Q: The target is a DUF2087 domain-containing protein, with this sequence: MEDNKMTESEMKFRDATIRNFFDKEGRLKSIPGQKKKKLVLLEHLISKLNAENQYTEKEINAFIKQYHDDFCTIRREFIVQGFMDREDNMYRINGREMWTKWEELK
The starting antibody Fv, its heavy (H:) and light (L:) chains each numbered sequentially, is: VH: QVQLLESGGKLVKPGGSLRLSCAASGFRFAIHEMIWIRQAPGKGLEWISYIDSIGKSTIYADSLMGRFTISRDNAKNSLYLQMNSLRTEDTAVYYCARGGNDYYDDGGGLDALDHWGQGTLVTVSS VL: DIVMTQSPLSLPVTPGEPASISCRSSQSLYNYYYGNVLEWYLQKPGQSPQLLIYLVSNRASGVPDRFSGSGSGTDFTLKISRVEAEDAGVYYCMQNLNRRYTFGGGTKVEIK

The two are predicted to dock like this:
């Protein structure tokens, strides 16, 4: 991992976004329409997985479904935004260098 | 209210087996990583094992040498620790703890061991 | 595994006086998402451990402001500005960088 530190302002934005979009019971209320907030949400969910594991589609679906019923949309976003790669029906978490980073968006 | 209640601790002979349980209530068990920690009499805290929210990833302290198995049943809000080939040095109070979740009131991003059970005593003696 | 080393092992303190506990890790505890993943726990006599401080410096709910944490990288400190009788117990630091949780050896705070 590179020497990549989140600023205090960035941490406050992330924390406020999580607070706004997750309820007290940890469920995702809605998928953010704004790309920057959506990426914060996706990164937050990725942080709960183990980067050293590979996951079947069923396992990823079950994981996402604990937070939101539209697991297909979120699973696709994991791939599109570079958080995960899929090969032979197995998903793995990419190194952070591959991710679309919300901190770099305006 | 968040509650974690360990059970199953008892006296067993060396070489024996024992299964511990941890019953969870007052929170969404299925989204939390869960952890076993033990404390030998008069000693410090020792992490034993970790399991992720879906039961896919499990990690163990190297000192266990493959003798313990963590598992969970999210439908029953229950965490388990199967202990085999028990040794006298496994004598300890065993705690379950929850982690790996961000609470709204704590500003998001916190995944500390914020709730611990009361512990269950396992004694391994001949 | 990441080794957590606490000092001192025992800390007798007069009520109203400050206390300081050191915790060092064998490698950096920095996580890009959370920052430094270092927590402090208190185990009062006869009780289960309780969370005091998370992510180096954030007090858990209900923890008095006389408790503060600081540090970064590999060196961390817990301070109690004015020790009270109910602060007696064993303090542990813990790291959670890679889900292989490791605790420091503990610091027993005794109130004299």
């Amino acid at each position: 991992m590179e020497d990549n530190k989140m600023t205090e302002s960035e941490m406050k934005f992330r924390d406020a976004t999580i607070r706004n979009f997750f309820d007290k019971e940890g469920r995702l209320k809605s998928i953010p329409g704004q790309k920057k907030k959506k990426l914060v949400l996706l990164e937050h969910l990725i942080s709960k997985l183990n980067a050293e594991n590979q996951y079947t589609e069923k396992e990823i679906n079950a994981f996402i479904k604990q937070y939101h019923d539209d697991f297909c949309t979120i699973r696709r976003e994991f791939i599109v935004q570079g958080f995960m790669d899929r090969e032979d029906n197995m998903y793995r978490i990419n190194g952070r260098e591959m991710w679309t980073k919300w901190e770099e968006l305006k | 209210q968040v509650q974690l209640l360990e059970s199953g601790g008892k006296l067993v002979k060396p070489g024996g087996s024992l299964r511990l349980s941890c019953a969870a209530s007052g929170f969404r068990f299925a989204i939390h990583e869960m952890i076993w920690i033990r404390q030998a009499p008069g000693k410090g805290l020792e992490w034993i094992s970790y399991i992720d929210s879906i039961g896919k990833s499990t990690i163990y302290a190297d000192s266990l040498m493959g003798r313990f198995t963590i598992s969970r049943d999210n439908a029953k809000n229950s965490l388990y620790l199967q202990m085999n080939s028990l040794r006298t040095e496994d004598t300890a109070v065993y705690y379950c703890a929850r982690g790996g979740n961000d609470y709204y009131d704590d500003g998001g991003g916190l995944d500390a061991l914020d709730h611990w059970g009361q512990g269950t005593l396992v004694t391994v003696s001949s | 595994d990441i080794v957590m080393t606490q000092s001192p092992l025992s800390l007798p303190v007069t009520p109203g006086e400050p206390a300081s506990i050191s915790c060092r890790s064998s490698q950096s505890l920095y996580n890009y998402y959370y920052g430094n993943v270092l927590e402090w726990y208190l185990q009062k006599p006869g009780q289960s451990p309780q969370l005091l401080i998370y992510l180096v410096s954030n007090r858990a709910s209900g923890v008095p402001d006389r408790f503060s944490g600081s540090g970064s990288g590999t060196d961390f400190t817990l301070k109690i500005s004015r020790v009270e009788a109910e602060d007696a117990g064993v303090y542990y630091c813990m790291q959670n960088l890679n889900r292989r949780y490791t605790f420091g050896g503990g610091t027993k705070v005794e109130i004299k």

A: All structures and binding effects here are a model's predictions, presumably reasonable but never measured.

Q: What do H:Gly108Leu in CDR-H3 and L:Tyr33Leu in CDR-L1 do?

A: The mutant is a far poorer predicted binder than the start, with no reliable placement. L:Tyr33 normally lies against the target's helical Arg14, Glu43, His44 and Ser47, hydrogen-bonding to His44 and, through its backbone, to Arg14. Leucine lacks its ring and hydroxyl, though added bulk at H:108, near target Asp15 and Arg19, may also matter.

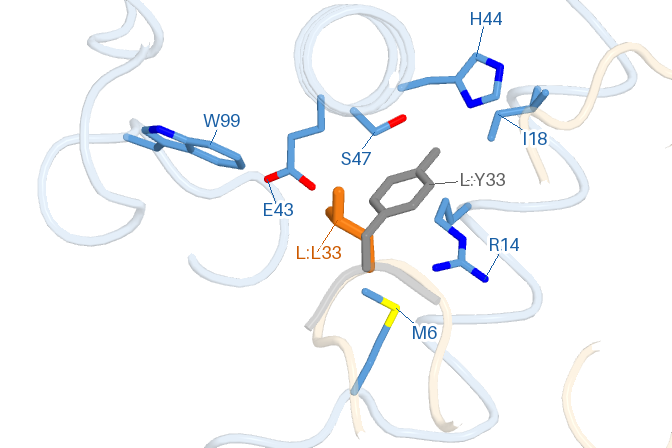
L:Tyr33Leu near target Arg14, Glu43, His44 and Ser47, with the old side chain gray, the new one orange and target residues blue. These views use one predicted model apiece and draw its polar contacts as dashes; the discussion ignores those that don't recur across predictions.

Q: And H:Gly100Arg in CDR-H3 with L:Tyr34Phe in CDR-L1?

A: This pair underperforms in silico, and its pose is uncertain. H:Gly100 has no stable target contact and L:Tyr34 only grazes target Arg14 and Ser47, so contacts explain little.

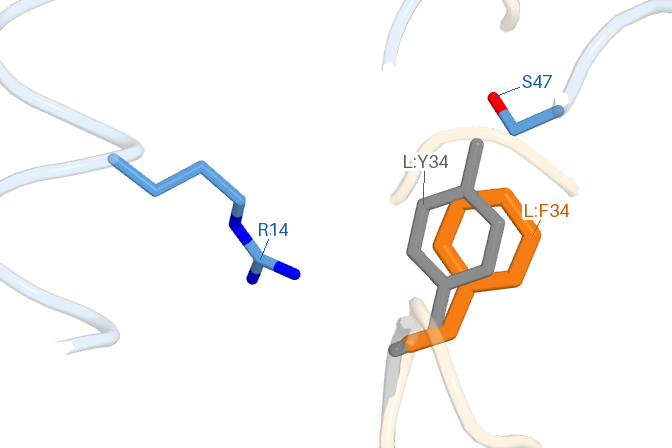
L:Tyr34Phe beside target Arg14 and Ser47.

Q: What about H:Ile54Val in CDR-H2 with H:Tyr104Arg in CDR-H3?

A: Predicted binding is weaker. The shorter valine keeps target Phe63 but loses Tyr55, while arginine gives up the tyrosine's contact with target Lys24, perhaps because both are positively charged.

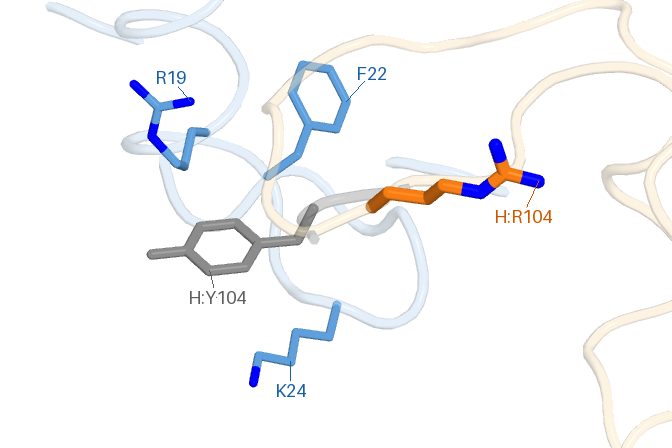
H:Tyr104Arg near target Arg19, Phe22 and Lys24.

Q: How do H:Lys56Val in CDR-H2 and H:Tyr103Phe in CDR-H3 fare?

A: The modelled interface improves, making this the running best. Valine still rests against target Tyr55 and Glu59, giving up lysine's salt bridge to Glu59 and hydrogen bond to the Gln54 backbone. H:Phe103 settles against target Asp15 and Ile18, whereas tyrosine only brushed Lys24. H:Ala30 and H:Ser53 gain hydrogen bonds to target Gln66. These gains plausibly outweigh the lost polar bonds.

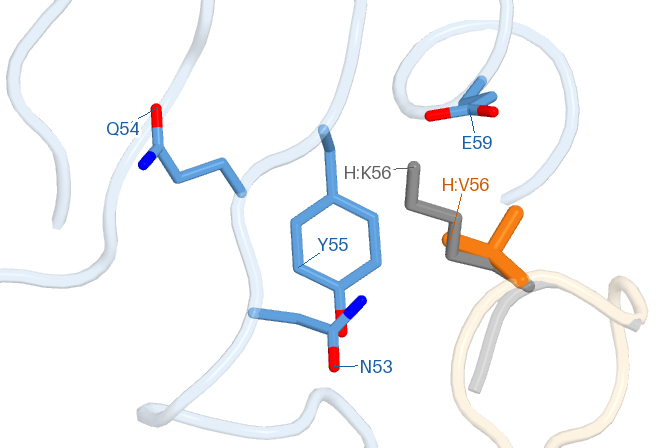
H:Lys56Val beside target Gln54, Tyr55 and Glu59.

Q: What happens with H:Ser53His in CDR-H2 and L:Tyr30Trp in CDR-L1?

A: They make a poorer predicted binder than the running best. The bonds from H:53 and H:Ala30 to target Gln66 disappear, and histidine only skims Lys48, Phe63 and Tyr67. Tryptophan meets target Lys5 as tyrosine did, so histidine seems the likelier cause.

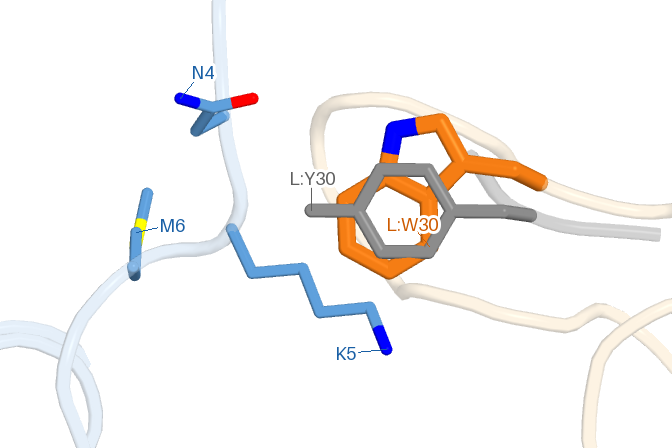
L:Tyr30Trp near target Asn4, Lys5 and Met6.

Q: And H:Glu33Asp in CDR-H1 with H:Ser53Ile?

A: This mutant is predicted to bind more tightly and becomes the running best. The same bonds to target Gln66 go, but isoleucine nestles against Phe63, Gln66 and Tyr67, an aromatic-rich helical patch that probably suits a nonpolar side chain. H:Ile54 also gains target Ala62, and H:Phe103 gains His44. Aspartate loses glutamate's faint contact with target Lys48, and its share in the result is unknown.

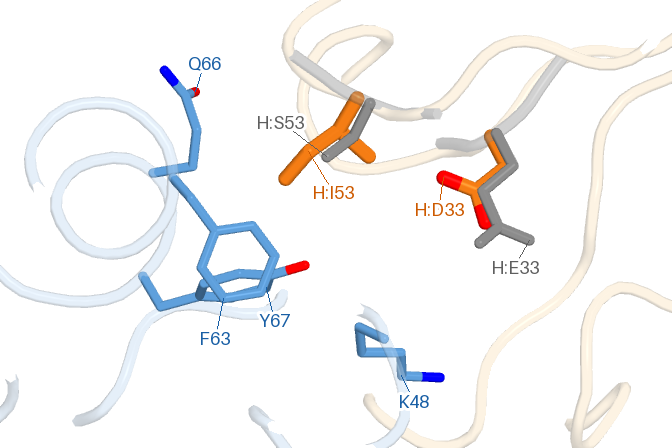
H:Ser53Ile and H:Glu33Asp with target Lys48, Phe63, Gln66 and Tyr67.

Q: What about H:Arg28Tyr in CDR-H1 with H:Ile54Arg?

A: The modelled interface deteriorates sharply, leaving no trustworthy pose. H:Arg28 normally hydrogen-bonds to the target backbone at Glu25 and Gln66, and H:Ile54 covers target Glu59, Ala62 and Phe63. Tyrosine cannot reproduce arginine's fan of donors, and a charge may sit badly on that partly nonpolar patch.

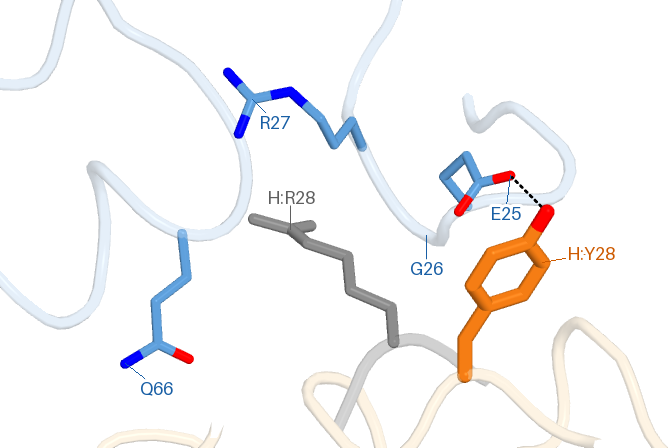
H:Arg28Tyr near target Glu25, Arg27 and Gln66.

Q: How about H:Phe103Pro with L:Tyr34Val?

A: The mutant underperforms in silico. In the running best, H:Phe103 sits among target Phe22, Gly26, His44 and Tyr67. Proline instead meets Ile18 and Arg19, with a backbone hydrogen bond to Arg19. Valine drops L:Tyr34's hydrogen bonds to target Ser47 and Lys48. New bonds from H:Tyr104 to the target backbone apparently fail to compensate.

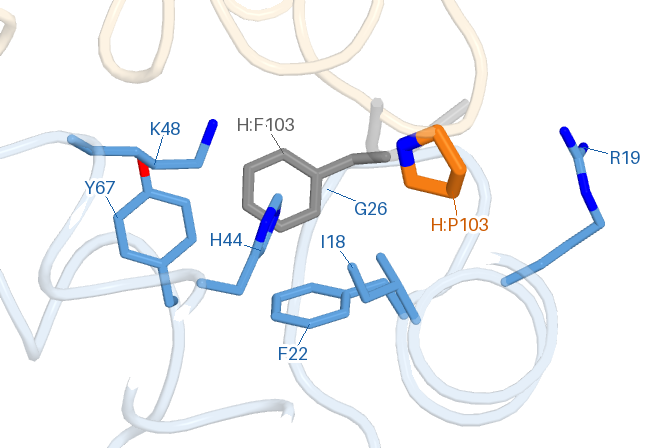
H:Phe103Pro among target Ile18, Arg19, Phe22, His44 and Tyr67.

Q: And L:Tyr33Glu with L:Arg99Trp in CDR-L3?

A: Binding is predicted to be much weaker. Glutamate keeps the backbone bond to target Arg14 but loses the ring's packing and the bond to His44, and brings a negative charge near Glu43. Tryptophan lies against target Asn50, replacing arginine's hydrogen bonds to the Ser47 and Leu49 backbone. Either change could be costly.

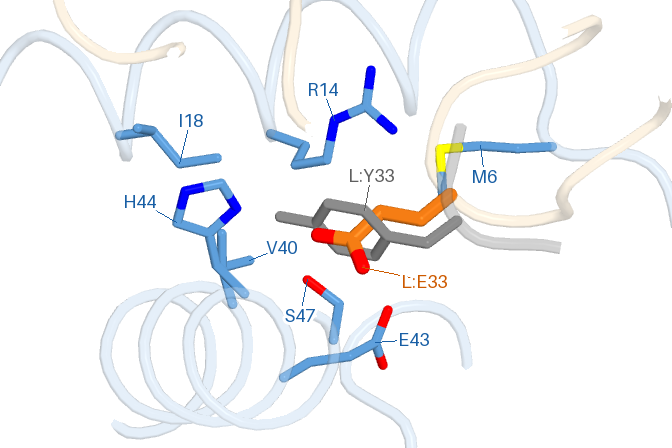
L:Tyr33Glu near target Arg14, Glu43, His44 and Ser47.

Q: What do H:Ile31Gln in CDR-H1 and H:Asp52Val in CDR-H2 do?

A: They give a much poorer predicted binder, whose position is unresolved. H:Ile31 normally leans on target Tyr67, which polar glutamine may suit less. H:Asp52 hardly reaches target Tyr55, so any role it has may lie in shaping its loop.

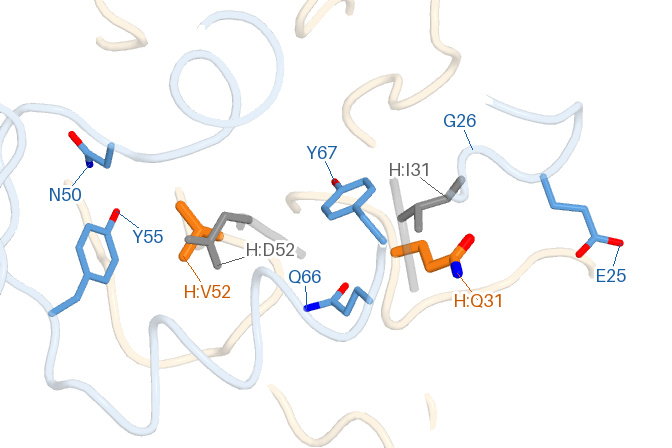
H:Ile31Gln and H:Asp52Val near target Tyr55, Gln66 and Tyr67.

Q: What about H:Phe103Tyr with L:Tyr30Trp?

A: Predicted binding is essentially unchanged, and the running best stays. Tyrosine keeps phenylalanine's neighbours and adds a hydrogen bond to target His44, while tryptophan only grazes target Asp3 and Lys5, and H:Ile31 loses Tyr67. Either ring seems acceptable at H:103.

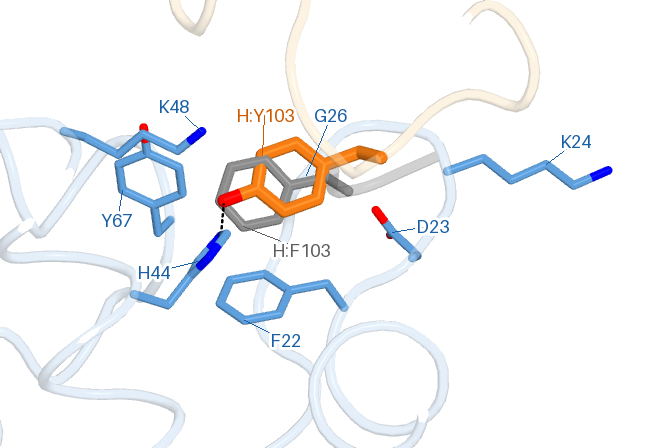
H:Phe103Tyr among target Phe22, Gly26, His44 and Tyr67.

Q: And H:Asp102Pro in CDR-H3 with L:Tyr101Val in CDR-L3?

A: This pair outperforms the running best in silico and replaces it. Neither position steadily touches the target, before or after. H:Phe103 leaves target His44 and gains a backbone bond to Arg19, H:Tyr104 gains Asp15 and Ile18, and L:Arg99 loses its bond to Ser47. The effect looks indirect, perhaps through proline restraining CDR-H3, but the mutations cannot be separated.

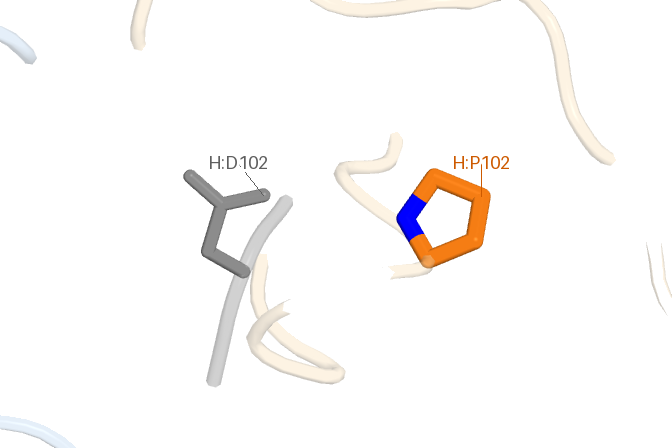
H:Asp102Pro, with the old binder laid onto the new pose and no target residue close enough to draw.

Q: How do H:Arg28Lys and, in CDR-H3, H:Gly109Val fare?

A: The modelled interface deteriorates badly and the pose shifts. Lysine remains near the target's like-charged Arg27 but loses the bonds to the Glu25 and Gln66 backbone, suggesting that charge alone is insufficient. Valine brushes target Arg14 and Asp15 rather than Ser47 and Lys48, and both H:Phe103 and H:Tyr104 lose Asp15.

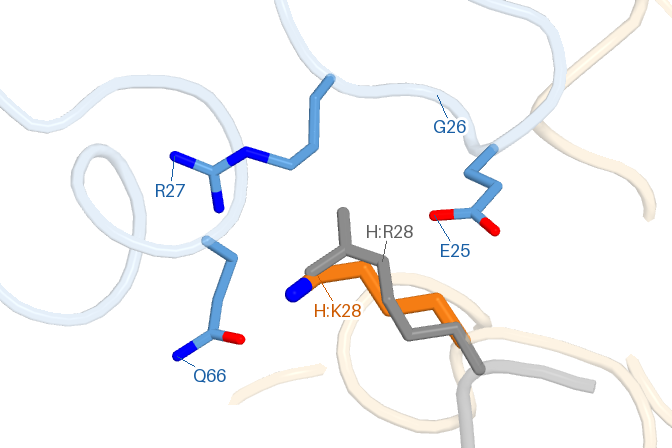
H:Arg28Lys near target Glu25, Arg27 and Gln66.

Q: What about H:Val56Thr with H:Gly108Asp?

A: The mutant is predicted to bind far more weakly. Threonine trades packing against target Tyr55 and Glu59 for a hydrogen bond to Asn53, and aspartate loses glycine's light touch on Lys48. H:Ile53, H:Ile54 and H:Phe103 each give up a contact while others form, suggesting both loops are disturbed.

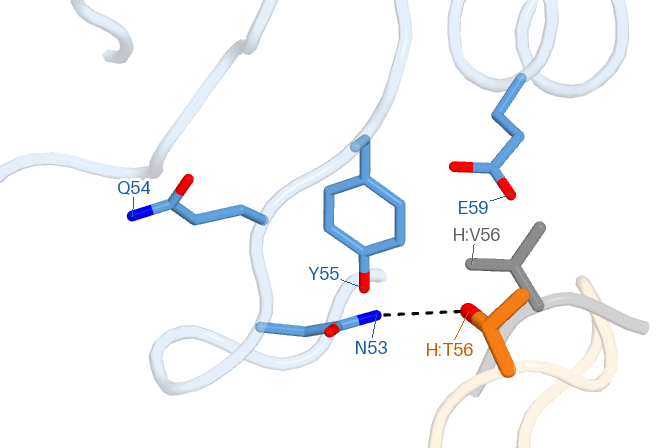
H:Val56Thr near target Asn53, Tyr55 and Glu59.

Q: And H:Gly108Ala with L:Tyr32Leu in CDR-L1?

A: This mutant underperforms heavily in silico. L:Tyr32 spans target Glu43, Arg96 and Trp99, whereas leucine keeps only Arg96. Alanine makes no lasting contact, and neighbouring H:Gly107 loses its backbone bond to target Lys48, so the loop may need glycine's flexibility.

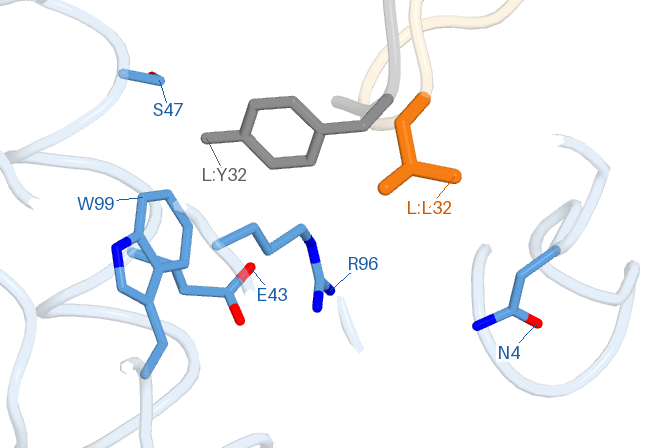
L:Tyr32Leu near target Glu43, Arg96 and Trp99.

Q: What happens with H:Arg28Gln and L:Arg99Glu?

A: Predicted binding is far weaker, with no dependable pose. Both arginines normally donate hydrogen bonds to the target backbone, H:Arg28 at Glu25 and Gln66, and L:Arg99 at Lys48 and Leu49. Glutamine has less reach, and glutamate's carboxylate cannot donate.

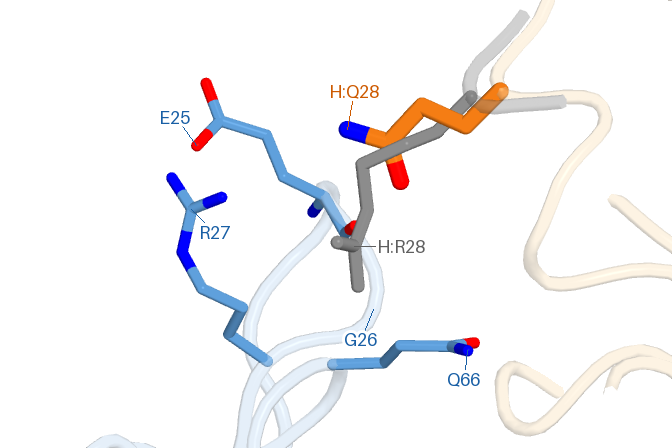
H:Arg28Gln near target Glu25, Arg27 and Gln66.

Q: Which design is best overall?

A: The one carrying H:Glu33Asp, H:Ser53Ile, H:Lys56Val, H:Asp102Pro, H:Tyr103Phe and L:Tyr101Val. It is a far better predicted binder than the start, with a confidently modelled interface. Its sequence is: VH: QVQLLESGGKLVKPGGSLRLSCAASGFRFAIHDMIWIRQAPGKGLEWISYIDIIGVSTIYADSLMGRFTISRDNAKNSLYLQMNSLRTEDTAVYYCARGGNPFYDDGGGLDALDHWGQGTLVTVSS VL: DIVMTQSPLSLPVTPGEPASISCRSSQSLYNYYYGNVLEWYLQKPGQSPQLLIYLVSNRASGVPDRFSGSGSGTDFTLKISRVEAEDAGVYYCMQNLNRRVTFGGGTKVEIK

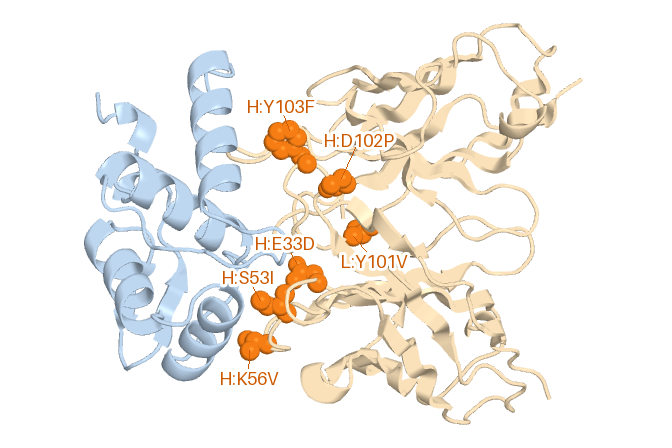
The final complex, with the target pale blue, the binder pale orange and side chains differing from the start as orange spheres.

Q: What does this target want from a binder?

A: The predictions favor branched, nonpolar side chains at H:31, H:53, H:54 and H:56, covering target Tyr55, Glu59, Ala62, Phe63, Gln66 and Tyr67. They favor aromatic rings at H:103 and H:104 by target Asp15, Ile18 and Arg19, and tyrosines at L:32, L:33 and L:34 along Arg14, Glu43, His44, Ser47, Arg96 and Trp99. Arginines at H:28 and L:99 supply hydrogen bonds to the target backbone, while H:Asp106 forms a salt bridge with target Lys48. Proline at H:102 with valine at L:101 appears to help indirectly.

The predictions argue against replacing those arginines or tyrosines, adding side chains at the CDR-H3 glycines H:100, H:108 and H:109, or placing a negative charge near target Glu43. Because every mutant carries paired mutations, each single-position preference remains an inference.